# A helical minibinder against ribosomal protein uL24

The starting design is a 65-residue minibinder that lays two of its helices against uL24, a protein of the bacterial large ribosomal subunit.

Target sequence: MKIKKGDTVHILSGKDRGKQGRVIEARPKDKRVVVENLNMIKRHTRPRPMSSPSRMGQQQLQPGGVIEKAAPIQLSNVMLVCPVCNRPTRVGIEVRDVKSGESSRRVRVCKRDDCREAIDK

Starting design: GEEEEFEEIIEDLFEEVGMALLDHLEKHGDDAFYDEIFARANAAYDNESLAVENLKELLKIIKAA

Predicted structure:
Amino acid sequence: MKIKKGDTVHILSGKDRGKQGRVIEARPKDKRVVVENLNMIKRHTRPRPMSSPSRMGQQQLQPGGVIEKAAPIQLSNVMLVCPVCNRPTRVGIEVRDVKSGESSRRVRVCKRDDCREAIDK
Amino acid sequence: GEEEEFEEIIEDLFEEVGMALLDHLEKHGDDAFYDEIFARANAAYDNESLAVENLKELLKIIKAA
Repeated sequence: MKIKKGDTVHILSGKDRGKQGRVIEARPKDKRVVVENLNMIKRHTRPRPMSSPSRMGQQQLQPGGVIEKAAPIQLSNVMLVCPVCNRPTRVGIEVRDVKSGESSRRVRVCKRDDCREAIDK
Repeated sequence: GEEEEFEEIIEDLFEEVGMALLDHLEKHGDDAFYDEIFARANAAYDNESLAVENLKELLKIIKAA
């Protein structure tokens, strides 16, 4: 999976088409990502006992409510935005030696002809 | 092994189609073309047996337009 936590992605379809956001969770086994503030859904929370009882010994419940949560987005509906050229791009993998010379490592690179810069620095 | 390489090829082609389509949208502003071709690309992506052939065809259509 070429998209990682912390990447910026462009949404290719759906209600958020054309928007961009930062990946806060990658789910390679499900081929989905969670993008900050995008694909927001409403969840109904259930009342829960409070951890701090009242002074009168009454049991307090945290009331149920509606929260907004970023739901996972299919990987096919996002595209990585290159941090160098700031455009959605196809990602390549190159094997590069790091400066320390410890071992070759795989580096993601932008595949746009006018960029081709490393995404992982 | 070979199945994982095939999936990588399909994903690379899908990404190339998406990139070309976004570039076309930026240049021409044709939302209807974008929506049609992306829907066809998703259909091709879901059909593993013909995904490579179909995605390559869509890429040619985008570049010709």

All structures and outcomes here are computed predictions, not laboratory measurements.

On binder helix 1, F14 rests on target S76, M19 lies against target M79, T89, R90 and R112, and L22 meets target H10, L12 and P88. Acidic side chains surround them: E7 pairs with target K31, D12 and E15 with target K2, and D23 and E26 with target R87. Helix 2 covers a target loop, setting F38 against its L12 and S13, and D31, Y34 and D35 around its R17.

## 1. G18F/D23E/N42Y

The candidate G18F/D23E/N42Y ranks worse than the starting design. Binder G18 and N42 originally just graze the target, at M79 and at S76 and N77 respectively, while D23 forms salt bridges with target R87 and R112. The aromatic rings may need more room than these sites offer, but the candidate has no reliable pose in which to check.

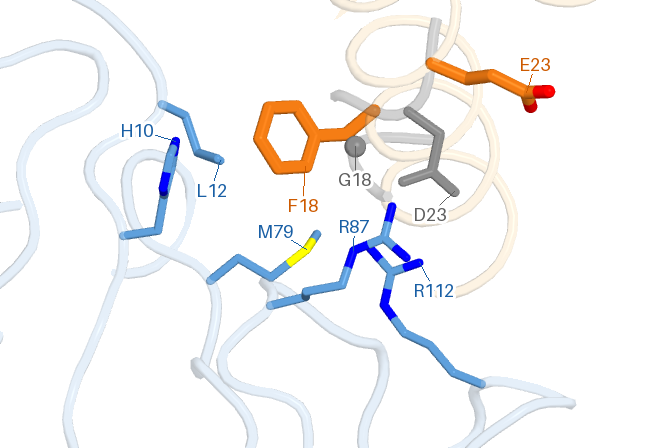
G18F and D23E, with old side chains in gray and new in orange, beside target L12, M79, R87 and R112 in blue. In every panel, a dashed line is a polar contact in that particular model; the text counts only contacts that most of the models share.

## 2. M19E/L22Q/D35W/F38S

M19E/L22Q/D35W/F38S is a far poorer predicted binder than the start. The hydrophobic side chains covering target L12, M79 and P88 become polar, and binder position 35 loses the charge that pairs with target R17. The new placement is uncertain, though loss of nonpolar packing is a plausible cause.

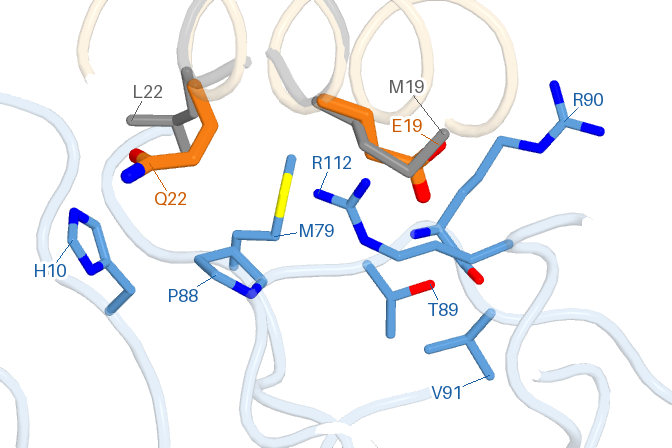
M19E and L22Q, laid onto the earlier design's pose, near target H10, M79, P88 and R90.

## 3. F14L/G18Y/E26Q/Y34L

Together, F14L/G18Y/E26Q/Y34L are predicted to be severely damaging. They remove the rings lying on target S76 and R17, the tyrosine's hydrogen bond to the target L12 backbone and the charge facing target R87, while adding bulk near target M79. No dependable pose emerges, and the effects cannot be separated.

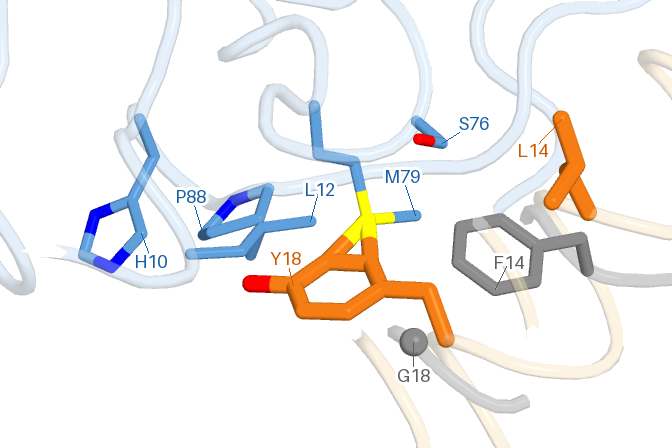
G18Y and F14L with target L12, S76 and M79.

## 4. E7D/F14D/D23Y/D35S

With E7D/F14D/D23Y/D35S, the design ranks far below the start, which remains the running best. A carboxylate replaces the ring on target S76, the acid reaching target K31 shortens, and acids paired with target R87, R112 and R17 disappear. Packing and charge pairing probably both suffer, although the new contacts are unresolved.

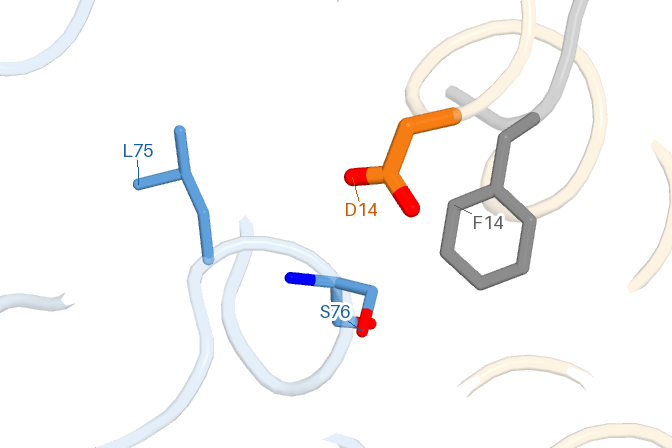
F14D beside target L75 and S76.

## 5. D35T

D35T, on helix 2, is predicted to be tolerated, ranking about level with the start, and is not kept. The aspartate forms a salt bridge with target R17, which threonine only brushes. That bridge seems dispensable, perhaps because binder D31 also pairs with the arginine.

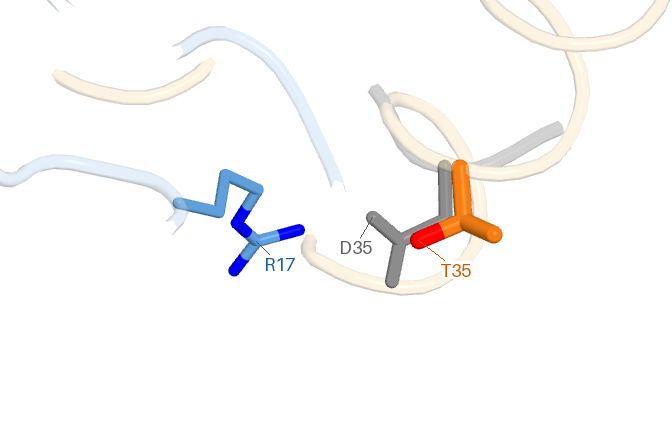
D35T next to target R17.

## 6. M19F/D23E/F38H

M19F/D23E/F38H ranks better and becomes the running best. Binder F19 covers the same target residues as methionine, M79, T89, R90 and R112, with a broader, stiffer surface. H38 preserves ring packing on target L12 and S13, extends to N77 and uses its polar ring to hydrogen bond with the target S76 backbone.

Elsewhere, binder E11 and E15 gain hydrogen bonds to the target backbone at K2 and V91, and N42 gains one to target N77. Binder E23 has no stable partner, E26 loses target R87, and E16 stops packing on target R90. The gains appear to outweigh these losses, but no single substitution can take the credit.

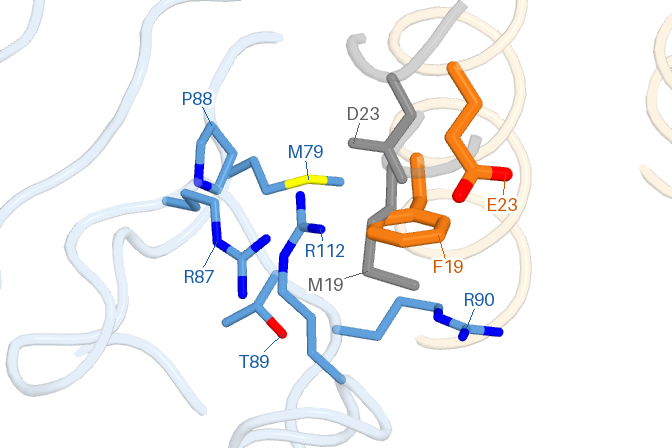
M19F and D23E among target M79, R87, T89, R90 and R112.

## 7. E15H/F19L/L22N

E15H/F19L/L22N makes a much poorer predicted binder than the running best. Helix 1 gives up an acid paired with target K2, the ring over target M79 and the leucine against target H10, L12 and P88. The complex cannot be modelled with confidence, but a smaller, more polar face would be expected to cover this patch less well.

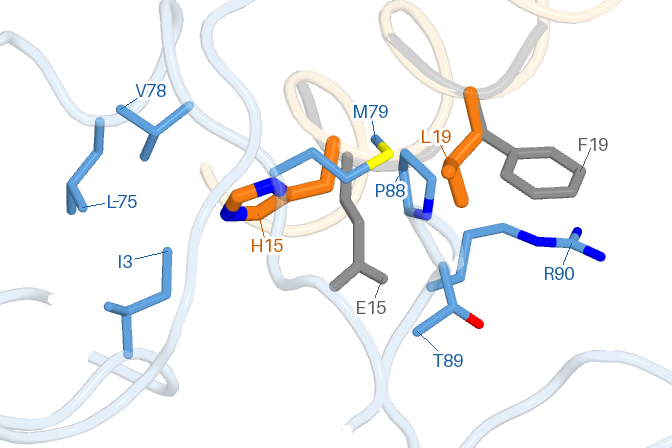
E15H and F19L, superposed on the earlier design's pose, with target M79, T89 and R90.

## 8. K27R

K27R leaves the ranking essentially unchanged and is not carried forward. Neither lysine nor arginine makes a lasting target contact from this helix 1 position, and the charge is conserved.

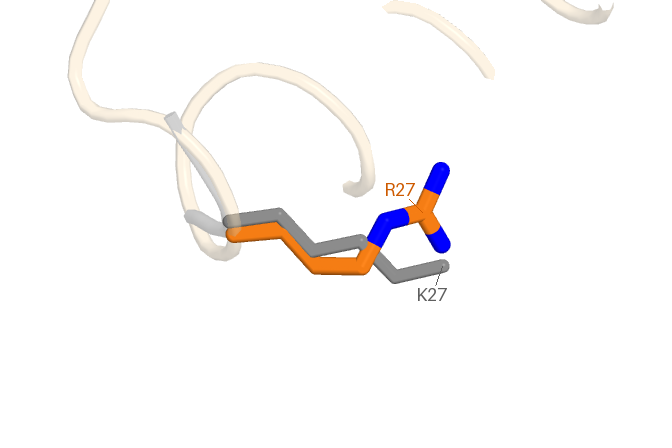
K27R, with no target residue near enough to draw.

## 9. E2P

E2P is predicted to be advantageous and joins the running best. Neither residue engages the target steadily, so contacts do not explain the gain. Proline often fits well at the beginning of a helix, and an effect on the binder's own fold is one possibility.

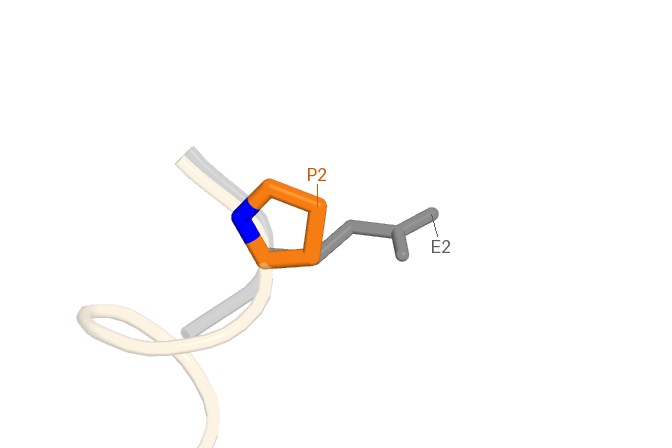
E2P, with no target residue within drawing distance.

## 10. F6L/E15Q/A41I/N42P

F6L/E15Q/A41I/N42P is a better predicted binder, and all its substitutions are kept. Binder Q15 loses the salt bridge to target K2 but still lies on R90 and bonds to the V91 backbone, a job a neutral amide can do. Position 6 stays off the interface. On helix 2, I41 skims target S76, P42 forfeits the asparagine's hydrogen bonds to target S76 and N77, and Y45 loses its packing on target Q74 and S76.

In return, binder E7 and E11 settle against target K31 and K2, respectively, and H38 gains a hydrogen bond to target S13. With such a mixed exchange, the source of the improvement is unclear.

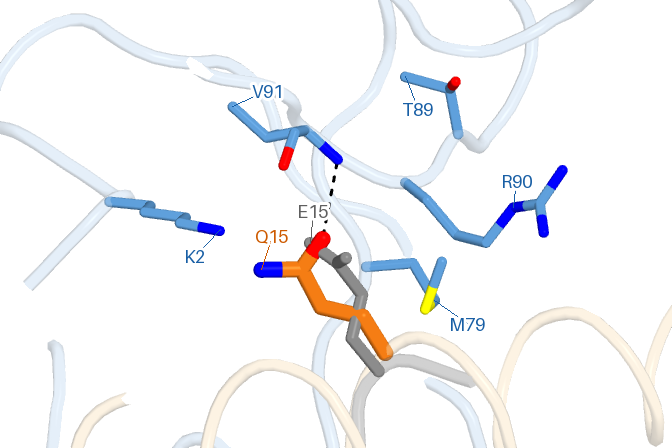
E15Q with target K2, R90 and V91.

## 11. Y34N

Y34N ranks about the same as the running best, which keeps its tyrosine. Asparagine preserves the hydrogen bond to the target L12 backbone but not the packing on L12 and R17. Binder H38 also loses its bond to target S13, and some helix 1 packing lapses. The ring at position 34 therefore looks optional, at least when the backbone bond survives.

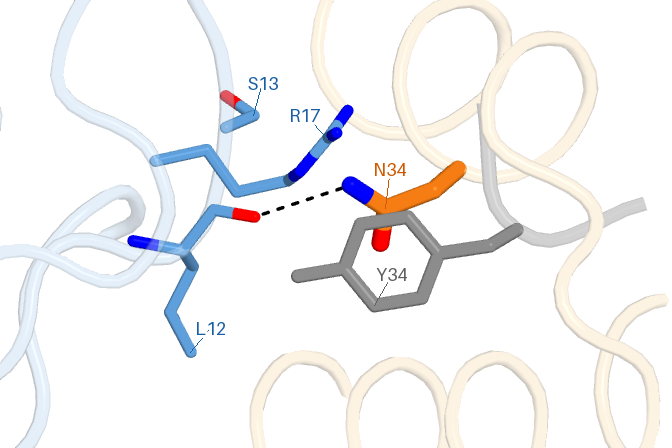
Y34N beside target L12, S13 and R17.

## 12. E7L/F19D/Y34R/H38K

The combination E7L/F19D/Y34R/H38K is predicted to be highly damaging. It has no trustworthy pose, but in the previous arrangement binder D19 would put a charge against nonpolar target M79, and R34 and K38 would bring positive charge to the loop bearing target R17. Either could be costly, and L7 cannot keep the salt bridge to target K31.

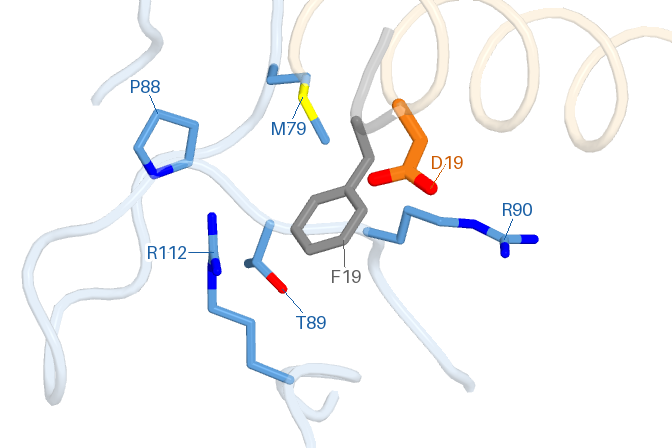
F19D among target M79, T89, R90 and R112.

## 13. E7R/Q15M/D31R/D35S

E7R/Q15M/D31R/D35S ranks far worse than the running best. Arginines replace acids facing target K31 and R17, and R17 loses its other acidic partner as well. Methionine also lacks the amide of binder Q15, the residue that bonds to target V91. Charge repulsion is a reasonable guess, though the binder's position is no longer well defined.

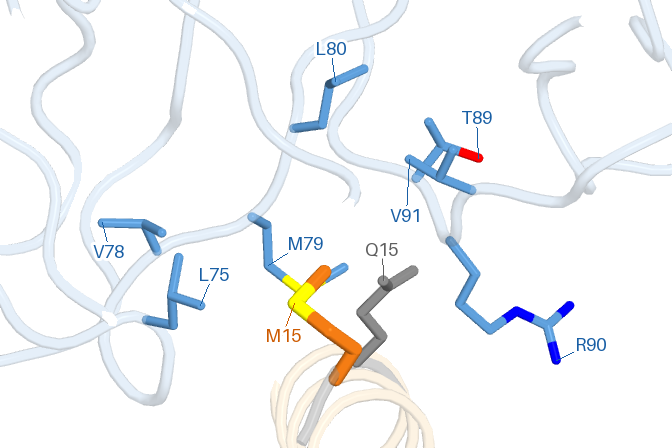
Q15M, overlaid on the earlier design's pose, near target M79, R90 and V91.

## 14. E11Q/D12E/L22F/P42K

A much poorer predicted binder results from E11Q/D12E/L22F/P42K. In the running best, E11 contacts target M1 and K2, D12 pairs with that lysine, and L22 fits against target L12 and P88, while P42 has no steady partner. Phenylalanine might crowd the leucine's site, and the shift toward positive charge might suit this basic surface poorly, but there is no reliable pose to support either idea.

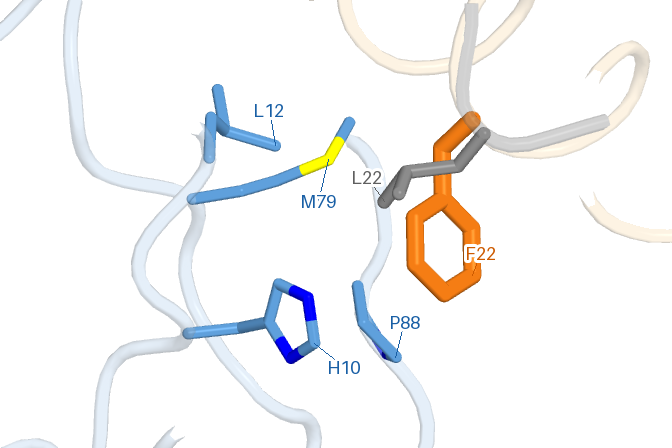
L22F with target H10, L12, M79 and P88.

## 15. E7W

E7W ranks better and is carried forward. Tryptophan gives up the salt bridge to target K31 but still lies against it, plausibly because a broad indole suits the lysine's long aliphatic chain. Binder E11 leaves target K2 and takes over the pairing with K31, while F14 gains packing on target L75. Target K31 thus has both an aromatic and an acidic partner.

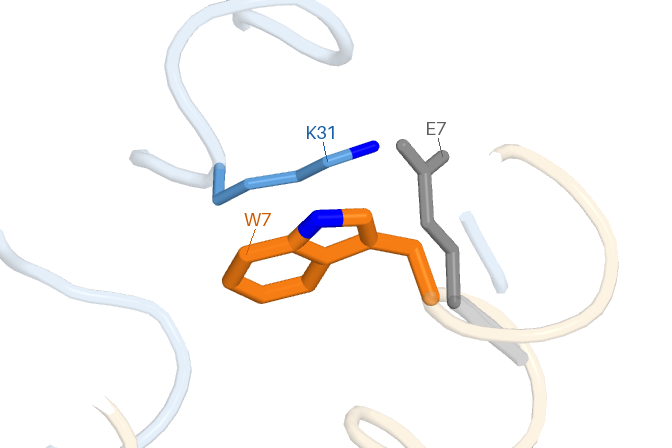
E7W beside target K31.

## 16. I41L

I41L, on helix 2, is predicted to be damaging, so isoleucine stays. Leucine actually packs against target S76, which isoleucine hardly reaches. However, binder E11 returns from target K31 and L75 to K2, and E8 picks up target R106. The closer contact may nudge the binder out of a preferable arrangement, though the contacts alone do not settle this.

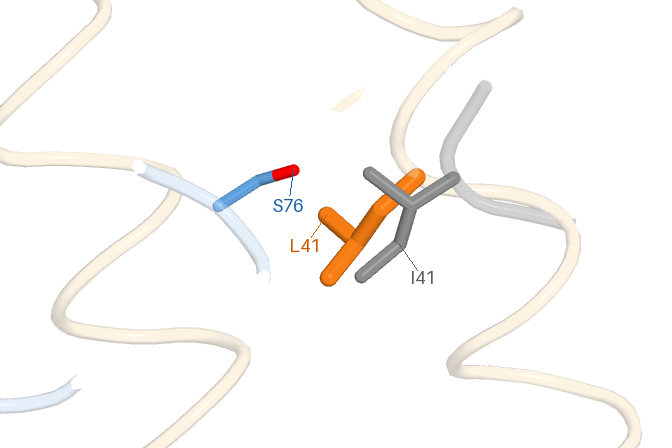
I41L next to target S76.

## 17. W7E/G18Q/N54T

The candidate W7E/G18Q/N54T ranks far worse. The restored glutamate scarcely reaches target K31, binder E11 loses its bridge to that lysine, and both E11 and F14 come off target L75. Binder Q18 does gain packing on target L12 and a hydrogen bond to the S76 backbone, while position 54, on helix 3, stays clear. Losing tryptophan probably contributes, and a side chain at position 18 may disturb how the helix sits despite its new contacts.

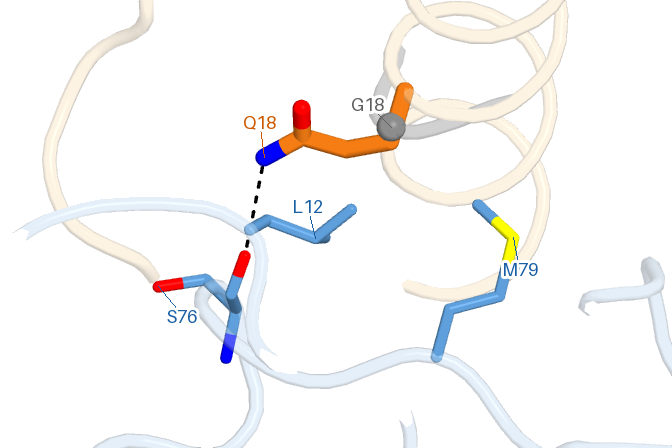
G18Q with target L12, S76 and M79.

## 18. E11D/F14N/Q15N

E11D/F14N/Q15N is a far poorer predicted binder than the running best. The shorter D11 loses target K31 and L75 and only grazes M1 and K2. Binder N14 merely brushes target S76, where phenylalanine covers both L75 and S76. N15 retains the contacts with target R90 and V91, and L22 gains target H10, so the losses at positions 11 and 14 are the likelier cause.

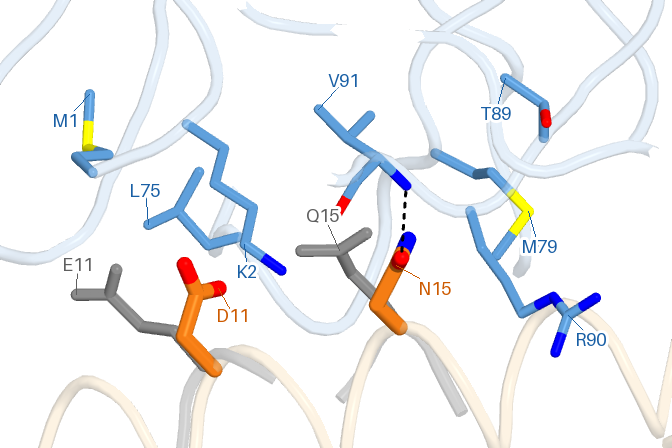
Q15N and E11D with target M1, K2, L75, R90 and V91.

## The best design and what uL24 wants from a binder

Candidate 15 is the best overall. It carries E2P/F6L/E7W/E15Q/M19F/D23E/F38H/A41I/N42P, ranks far better than the start and has a confidently predicted interface.

Final design: GPEEELWEIIEDLFQEVGFALLEHLEKHGDDAFYDEIHARIPAAYDNESLAVENLKELLKIIKAA

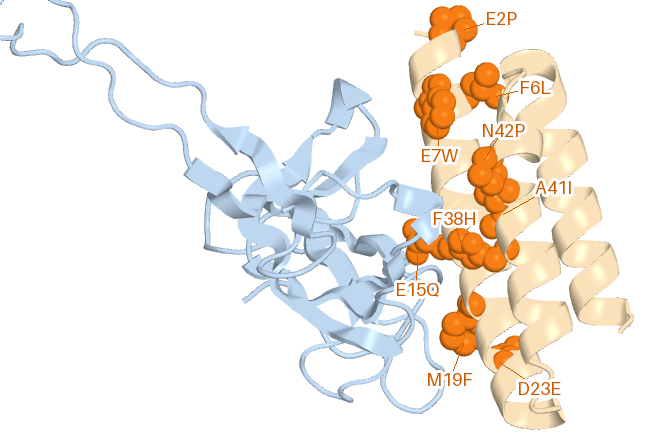
The whole final complex, with the target in pale blue, the binder in pale orange and side chains that differ from the start as orange spheres.

The predictions favor a hydrophobic stripe along binder helix 1: W7 on target K31, F14 on target L75 and S76, F19 across target M79, T89, R90 and R112, and L22 against target L12 and P88. Of these, only the tryptophan's benefit is isolated by a single substitution.

Beside the stripe, they favor polar groups that bond to the target backbone: an amide at binder position 15 for target V91, tyrosine or asparagine at 34 for target L12, and histidine at 38 for target S76. Binder Y45 adds a hydrogen bond to target Q74. Acids meet the surrounding basic residues, with E11 at target K31, D12 at target K2, E16 at target R90, and D31 and D35 at target R17, although an individual salt bridge can be spared. Away from the interface, proline is preferred to glutamate at binder position 2.

The predictions disfavor leucine in place of binder I41. On the less direct evidence of combined substitutions, they also argue against small polar or charged residues at binder positions 14, 19 and 22, positive charges facing target K31 or R17, and bulky replacements for binder G18.